The binder covers a mostly helical surface of KhpA, an RNA-binding protein from Verrucomicrobiota. This surface combines aliphatic and aromatic side chains with glutamates, arginines and a lysine, and the binder, a 75-residue miniprotein, meets it with two helices and their connecting loop.

Target sequence: MTQRKVVRSDTLFCIRTMEAELAIQEFLGYVVVQLIKHPEEASVVHEKDGERHLYKIRLHPDDAGRVIGRNGKTIGAIRSLAIASAQRHGIRIDVEIEDAED

Starting binder: SLSTEEIKAIIKEKVLALFEEKGIELAEELKKFDKVAKDSPEDDKRFQEIFDRLDKKYDEKAEEIYDEFERDLNQ

A model of the two together, with the target as the first chain:
Amino acid sequence: MTQRKVVRSDTLFCIRTMEAELAIQEFLGYVVVQLIKHPEEASVVHEKDGERHLYKIRLHPDDAGRVIGRNGKTIGAIRSLAIASAQRHGIRIDVEIEDAED
Amino acid sequence: SLSTEEIKAIIKEKVLALFEEKGIELAEELKKFDKVAKDSPEDDKRFQEIFDRLDKKYDEKAEEIYDEFERDLNQ
């Protein structure tokens, strides 16, 4: 019964998809800013290559470990929730931490 | 009555605020976990519990937003 409600209007479907791109970027930014010491050096960059959405988290070098966490568990949790959220809104994403050369 | 453009702006504002809340809440949970965490199977289960709770909570909230305006957008 409820599964049929997911197929809404074409307008609502477009809204879900378009808002998801920005919402994921904001989600990642808000998570990251809470975990790091240099928020002024952090950013989330969104790249779209065909159907692929890649979010790159740029950080001050001293903050990468804080976002990665032990055995990658922190970034793993962030990625998992971002991917699940994106899928519910109709887009496929990946999330990377981009350690800048500086 | 609200125009389609006004409804879109409201949905955008609500969805962005919701994802902000989700990110802040996840960060709070990760900070608590990091203070006591060890690399063990029990810690993996705790991470999964955080994920499941937040995923369910915020999926339900997002659907409430979309349901609120569904009828108005189906014109």

All structures and outcomes here are computed, and none is measured. Each candidate makes one swap in the binder and is compared with the current lead, the best design up to that point.

## Candidate 1: Leu26→Ala

Leu26→Ala, in the first helix, gives a predicted loss. Leucine nestles among the target's Phe27, Val31, Ile78 and Leu81, whereas alanine only grazes this patch and no longer reaches Ile78. A methyl group is probably too small to cover so much hydrophobic surface, and the starting design remains the current lead.

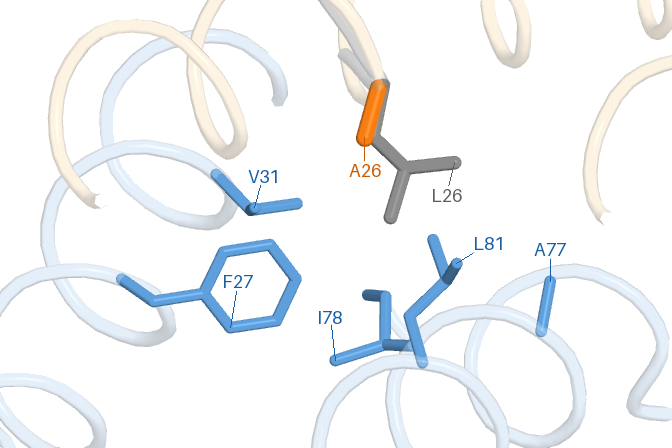
Leu26→Ala, with the old side chain gray, the new one orange, and target residues including Phe27, Val31, Ile78 and Leu81 blue. Throughout, dashed lines are the polar contacts of just the one model drawn; the text goes by what most predictions agree on, which may be fewer bonds.

## Candidate 2: Phe19→Leu

With Phe19→Leu, also in the first helix, predicted binding is reduced. The ring lies against the target's Ala23, Ile24, Phe27, Ser85 and His89. Leucine keeps only Ala23 of these and picks up target Tyr30 as the binder shifts, suggesting that its branched shape prefers a different seat.

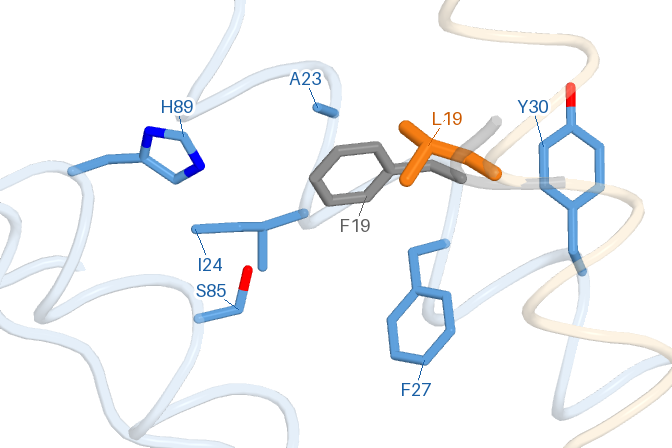
Phe19→Leu beside target Ala23, Phe27, Tyr30 and His89.

## Candidate 3: Asp55→Trp

Predicted affinity falls sharply with Asp55→Trp in the second helix. Aspartate touches target Leu81 and forms a salt bridge with target Arg88. With tryptophan the binder cannot be placed reliably, so there are no new contacts to interpret, and crowding by the large ring is only a possibility.

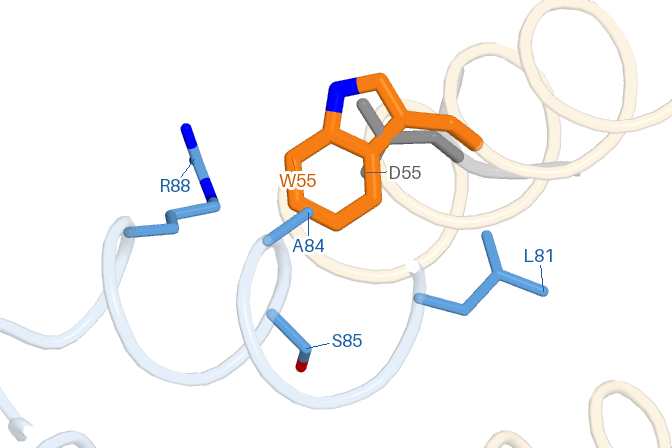
Asp55→Trp near target Leu81, Ala84, Ser85 and Arg88.

## Candidate 4: Asp67→Asn

Asp67→Asn leaves predicted binding unchanged. Neither side chain makes a lasting target contact from this second-helix position, which may be why removing the charge matters little.

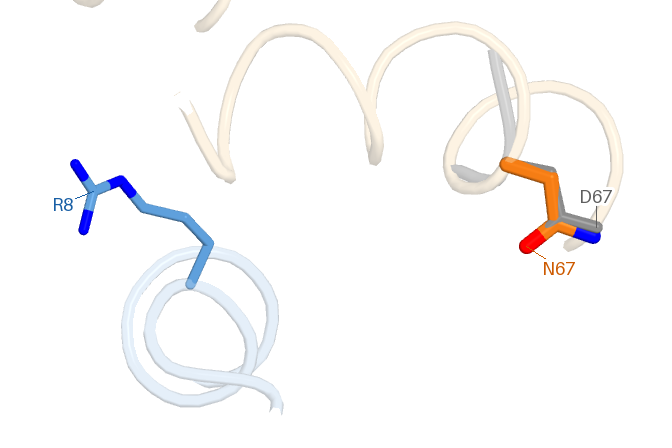
Asp67→Asn shown with target Arg8.

## Candidate 5: Glu20→Arg

Glu20→Arg, in the first helix, is computed to be favorable. Both residues rest against target Tyr30, but arginine adds a salt bridge to target Glu26. The likely benefit is a complementary charge where two acids would otherwise sit near each other. This candidate becomes the current lead.

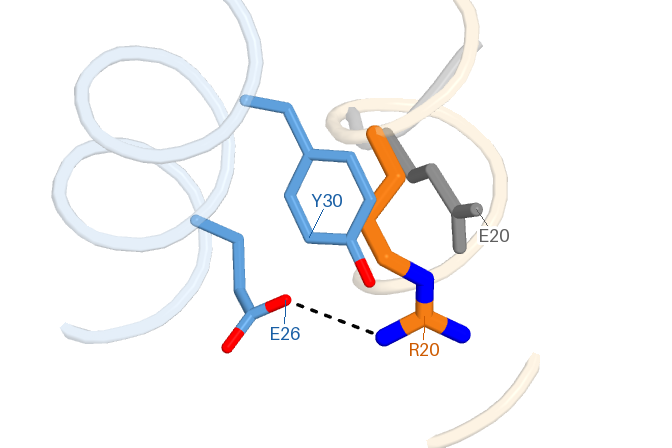
Glu20→Arg beside target Glu26 and Tyr30.

## Candidate 6: Phe19→Tyr

The modelled interaction holds steady with Phe19→Tyr. The ring still meets the target's Ala23, Phe27 and Ser85, loses Ile24 and now hydrogen-bonds to His89. The site appears to accommodate a hydroxyl without net benefit, so phenylalanine stays.

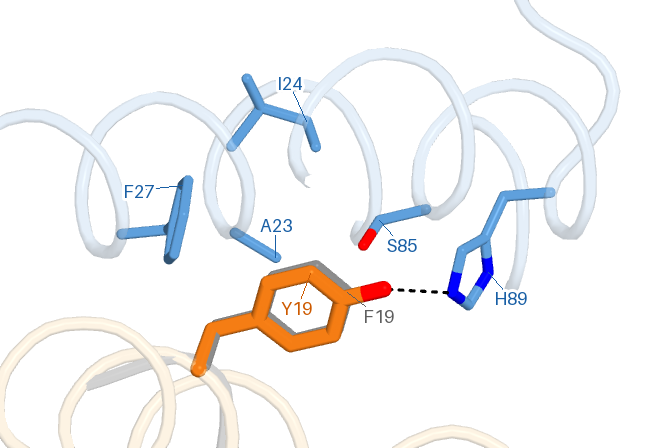
Phe19→Tyr among target Ala23, Ile24, Phe27, Ser85 and His89.

## Candidate 7: Ile11→Asn

Predicted affinity rises with Ile11→Asn in the first helix. A hydrophobic contact with target Ile15 gives way to a hydrogen bond with target Glu19, whose carboxylate suits an amide donor. Elsewhere, binder Phe69 settles against target Leu12 and Ile15, while some contacts disappear, including the hydrogen bond from binder Tyr66 to target His89. The gain may reflect this rearrangement as well as the new bond. Asn11 joins Arg20 in the current lead.

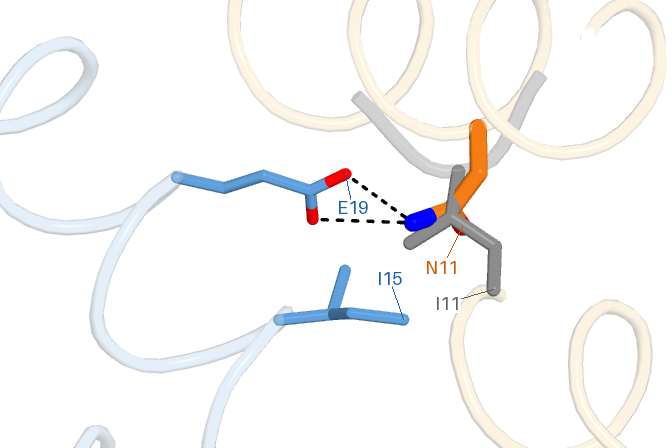
Ile11→Asn beside target Ile15 and Glu19.

## Candidate 8: Tyr66→Phe

Tyr66→Phe, in the second helix, is computed to be neutral. In the current lead, tyrosine touches the target's Arg16 and His89 and hydrogen-bonds to its Glu19. Phenylalanine retains only the Arg16 contact, so the hydroxyl seems dispensable, though there is no gain to carry forward.

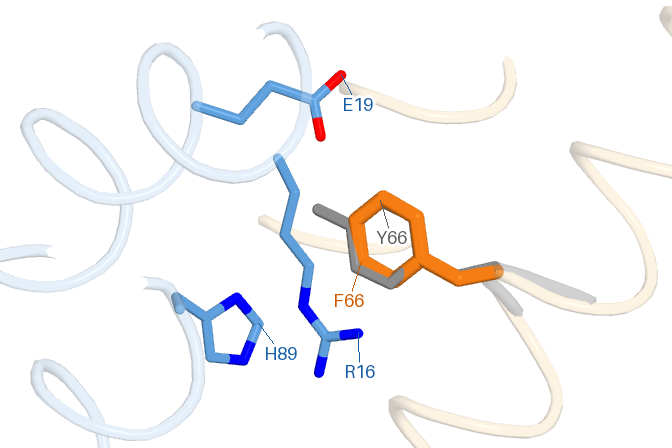
Tyr66→Phe near target Arg16, Glu19 and His89.

## Candidate 9: Phe19→Leu

Phe19→Leu, now alongside Arg20 and Asn11, produces a large predicted loss. Leucine again exchanges the ring's broad contacts for just target Ala23 and Tyr30, and the binder moves. Binder Asn11 also switches its hydrogen bond from target Glu19 to Thr17, which may help explain the greater cost in this background.

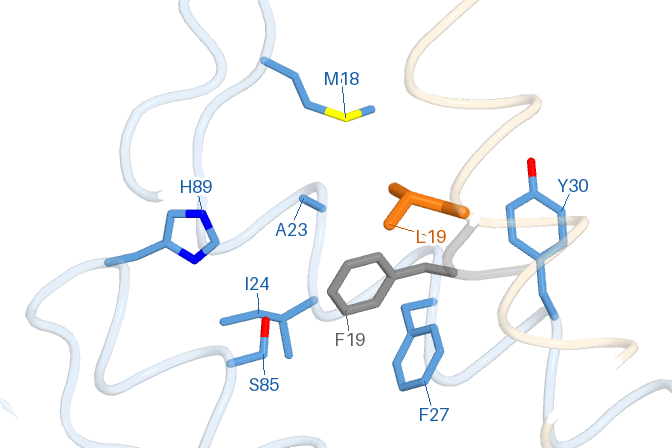
Phe19→Leu with target Met18, Ala23, Phe27, Tyr30 and His89.

## Candidate 10: Asp39→Gln

Predicted binding is unchanged by Asp39→Gln in the binder's loop. Aspartate forms a salt bridge with target Arg70, while glutamine leans against that arginine and hydrogen-bonds to target Asn71. One polar interaction plausibly offsets the other, and Asp39 is retained.

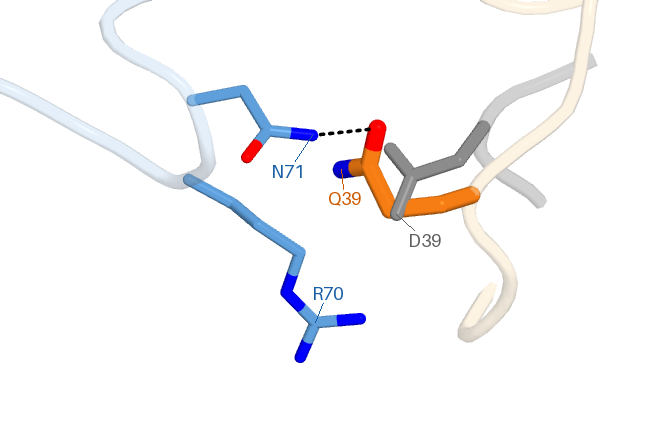
Asp39→Gln beside target Arg70 and Asn71.

## Candidate 11: Phe47→Leu

The modelled interaction gets stronger with Phe47→Leu in the second helix. Phenylalanine contacts target Lys73 and Ala77. Leucine keeps Lys73, and binder Leu30 now reaches Ala77. The smaller side chain may let its neighbors fit better, although the contacts alone do not establish why. Leu47 is carried into the current lead.

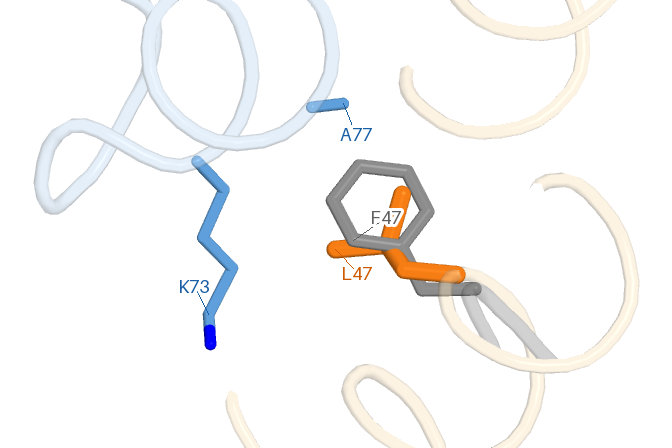
Phe47→Leu beside target Lys73 and Ala77.

## Candidate 12: Glu70→Asp

Glu70→Asp, late in the second helix, brings no predicted gain or loss. The shorter acid only brushes target Leu12, which glutamate rests against. Binder Tyr66 picks up a contact with that leucine, perhaps compensating. The current lead stands.

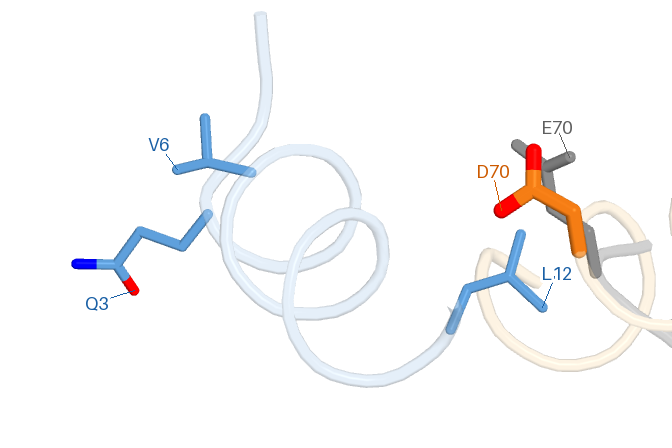
Glu70→Asp with target Gln3, Val6 and Leu12.

## Candidate 13: Asp59→Asn

Predicted affinity stays level with Asp59→Asn in the second helix. Both side chains lie against target Arg88, and the salt bridge becomes a hydrogen bond. A neutral polar partner seems sufficient here, but the swap is not kept.

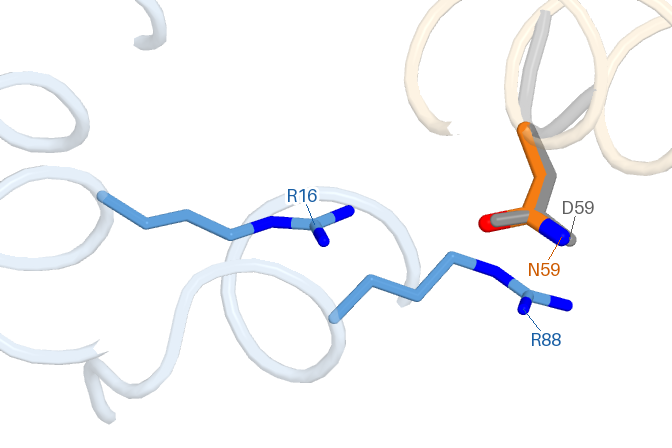
Asp59→Asn near target Arg16 and Arg88.

## Candidate 14: Phe19→Asp

Phe19→Asp leaves predicted binding about the same. Aspartate keeps the target's Ala23 and Phe27 but loses Ile24, Ser85 and His89, and the contacts do not explain why a small acid is tolerated. Like tyrosine and unlike leucine, it does not displace the binder, so preserving placement may matter more than having a ring. Phe19 stays.

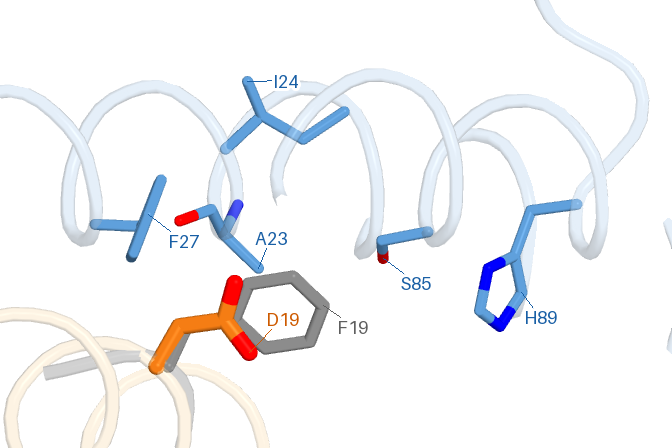
Phe19→Asp among target Ala23, Ile24, Phe27, Ser85 and His89.

## Candidate 15: Lys12→Met

Lys12→Met, in the first helix, is computed to be neutral and is set aside. Lysine lies along target Glu19 without a salt bridge, and methionine does likewise. The contact probably depends on the long side chain more than on its charge.

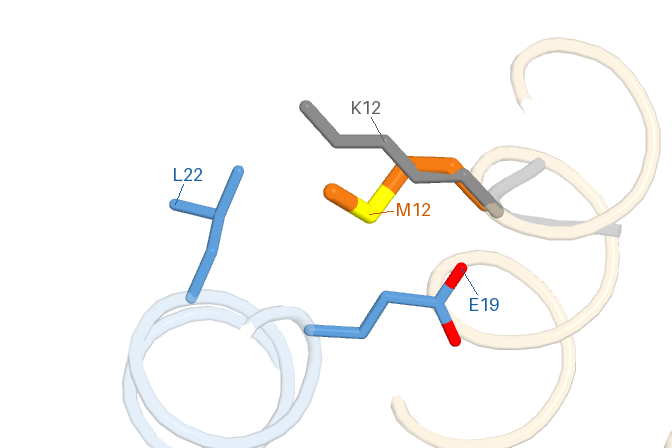
Lys12→Met beside target Glu19 and Leu22.

## Candidate 16: Ala27→Trp

With Ala27→Trp in the first helix, the modelled interaction gets much weaker. Alanine fits against the target's Val31, Gln34 and Leu35. Tryptophan loses Val31, and binder Lys31 loses its contacts with Gln34 and Leu35, including a hydrogen bond to the Gln34 backbone. The bulky ring likely pries apart closely fitted helices.

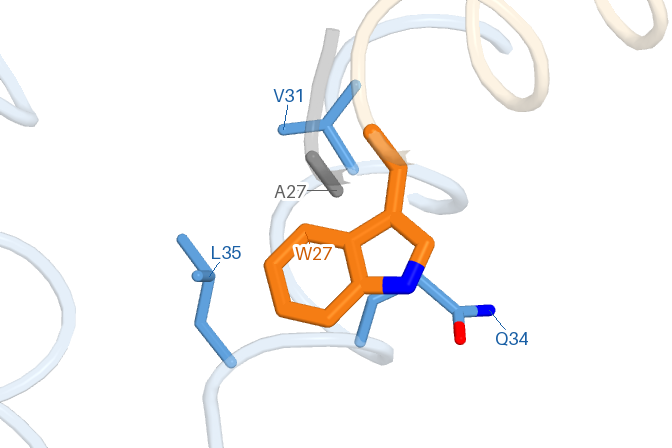
Ala27→Trp beside target Val31, Gln34 and Leu35.

## Candidate 17: Asp55→Thr

Asp55→Thr makes no appreciable difference to predicted affinity. Threonine gives up the salt bridge to target Arg88 and only skims target Leu81. Losing that bridge is therefore unlikely to explain the tryptophan result, leaving bulk as the more plausible cause. Asp55 remains.

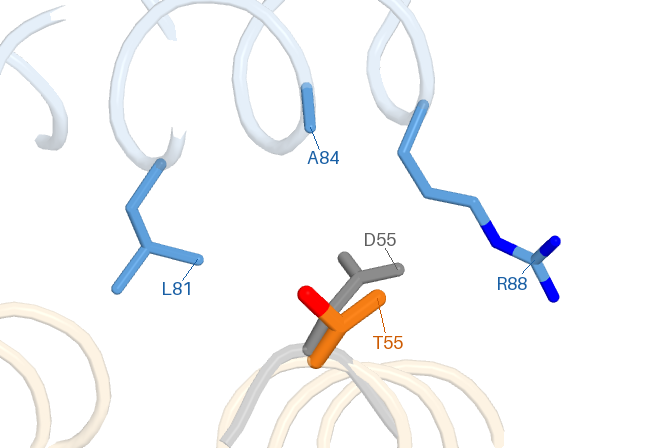
Asp55→Thr near target Leu81, Ala84 and Arg88.

## Candidate 18: Phe69→Tyr

Predicted binding is unchanged with Phe69→Tyr in the second helix. Either ring covers target Leu12 and Ile15, and the added hydroxyl makes no hydrogen bond to the target. The current lead keeps phenylalanine.

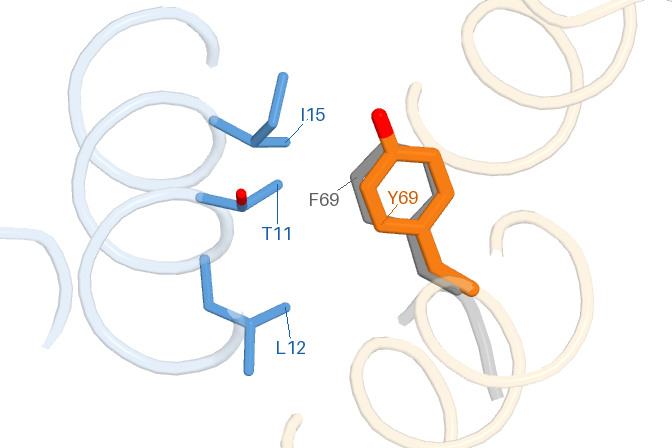
Phe69→Tyr beside target Thr11, Leu12 and Ile15.

## What the predictions favor

The best design of the series carries Glu20→Arg + Ile11→Asn + Phe47→Leu. Its predicted binding is greatly improved over the start, and its interface is modelled with confidence.

Final binder: SLSTEEIKAINKEKVLALFREKGIELAEELKKFDKVAKDSPEDDKRLQEIFDRLDKKYDEKAEEIYDEFERDLNQ

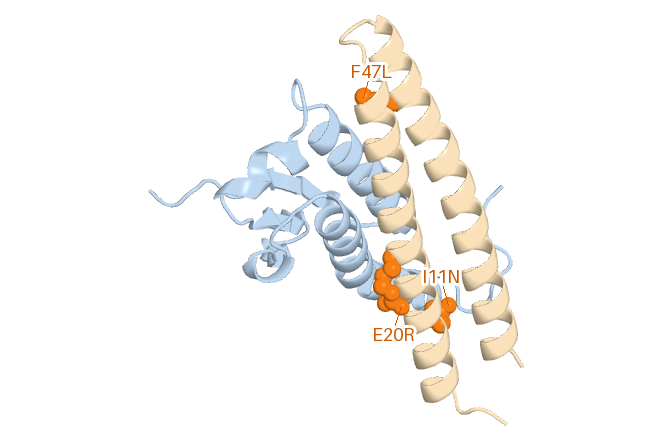
The final complex, with the target pale blue, the binder pale orange, and the changed side chains Asn11, Arg20 and Leu47 as orange spheres.

At the hydrophobic center of the interface, the predictions favor a substantial nonpolar side chain at binder position 26, where leucine covers the target's Phe27, Val31, Ile78 and Leu81, and a small one next door at 27. Binder position 19 makes its broadest contacts with phenylalanine, though tyrosine and aspartate fare about as well. At 47, leucine is preferred to phenylalanine beside target Lys73.

The target's acidic residues are best met, among the variants tried, by arginine at binder position 20, pairing with Glu26, and a hydrogen-bond donor such as asparagine at 11, facing Glu19. Binder positions 12, 39, 59, 66, 67, 69 and 70 each accept a modest swap, and 55 can do without its salt bridge. The predictions argue against trimming position 26 to alanine, placing tryptophan at 27 or 55, and using leucine at 19, which shifts the binder on the target.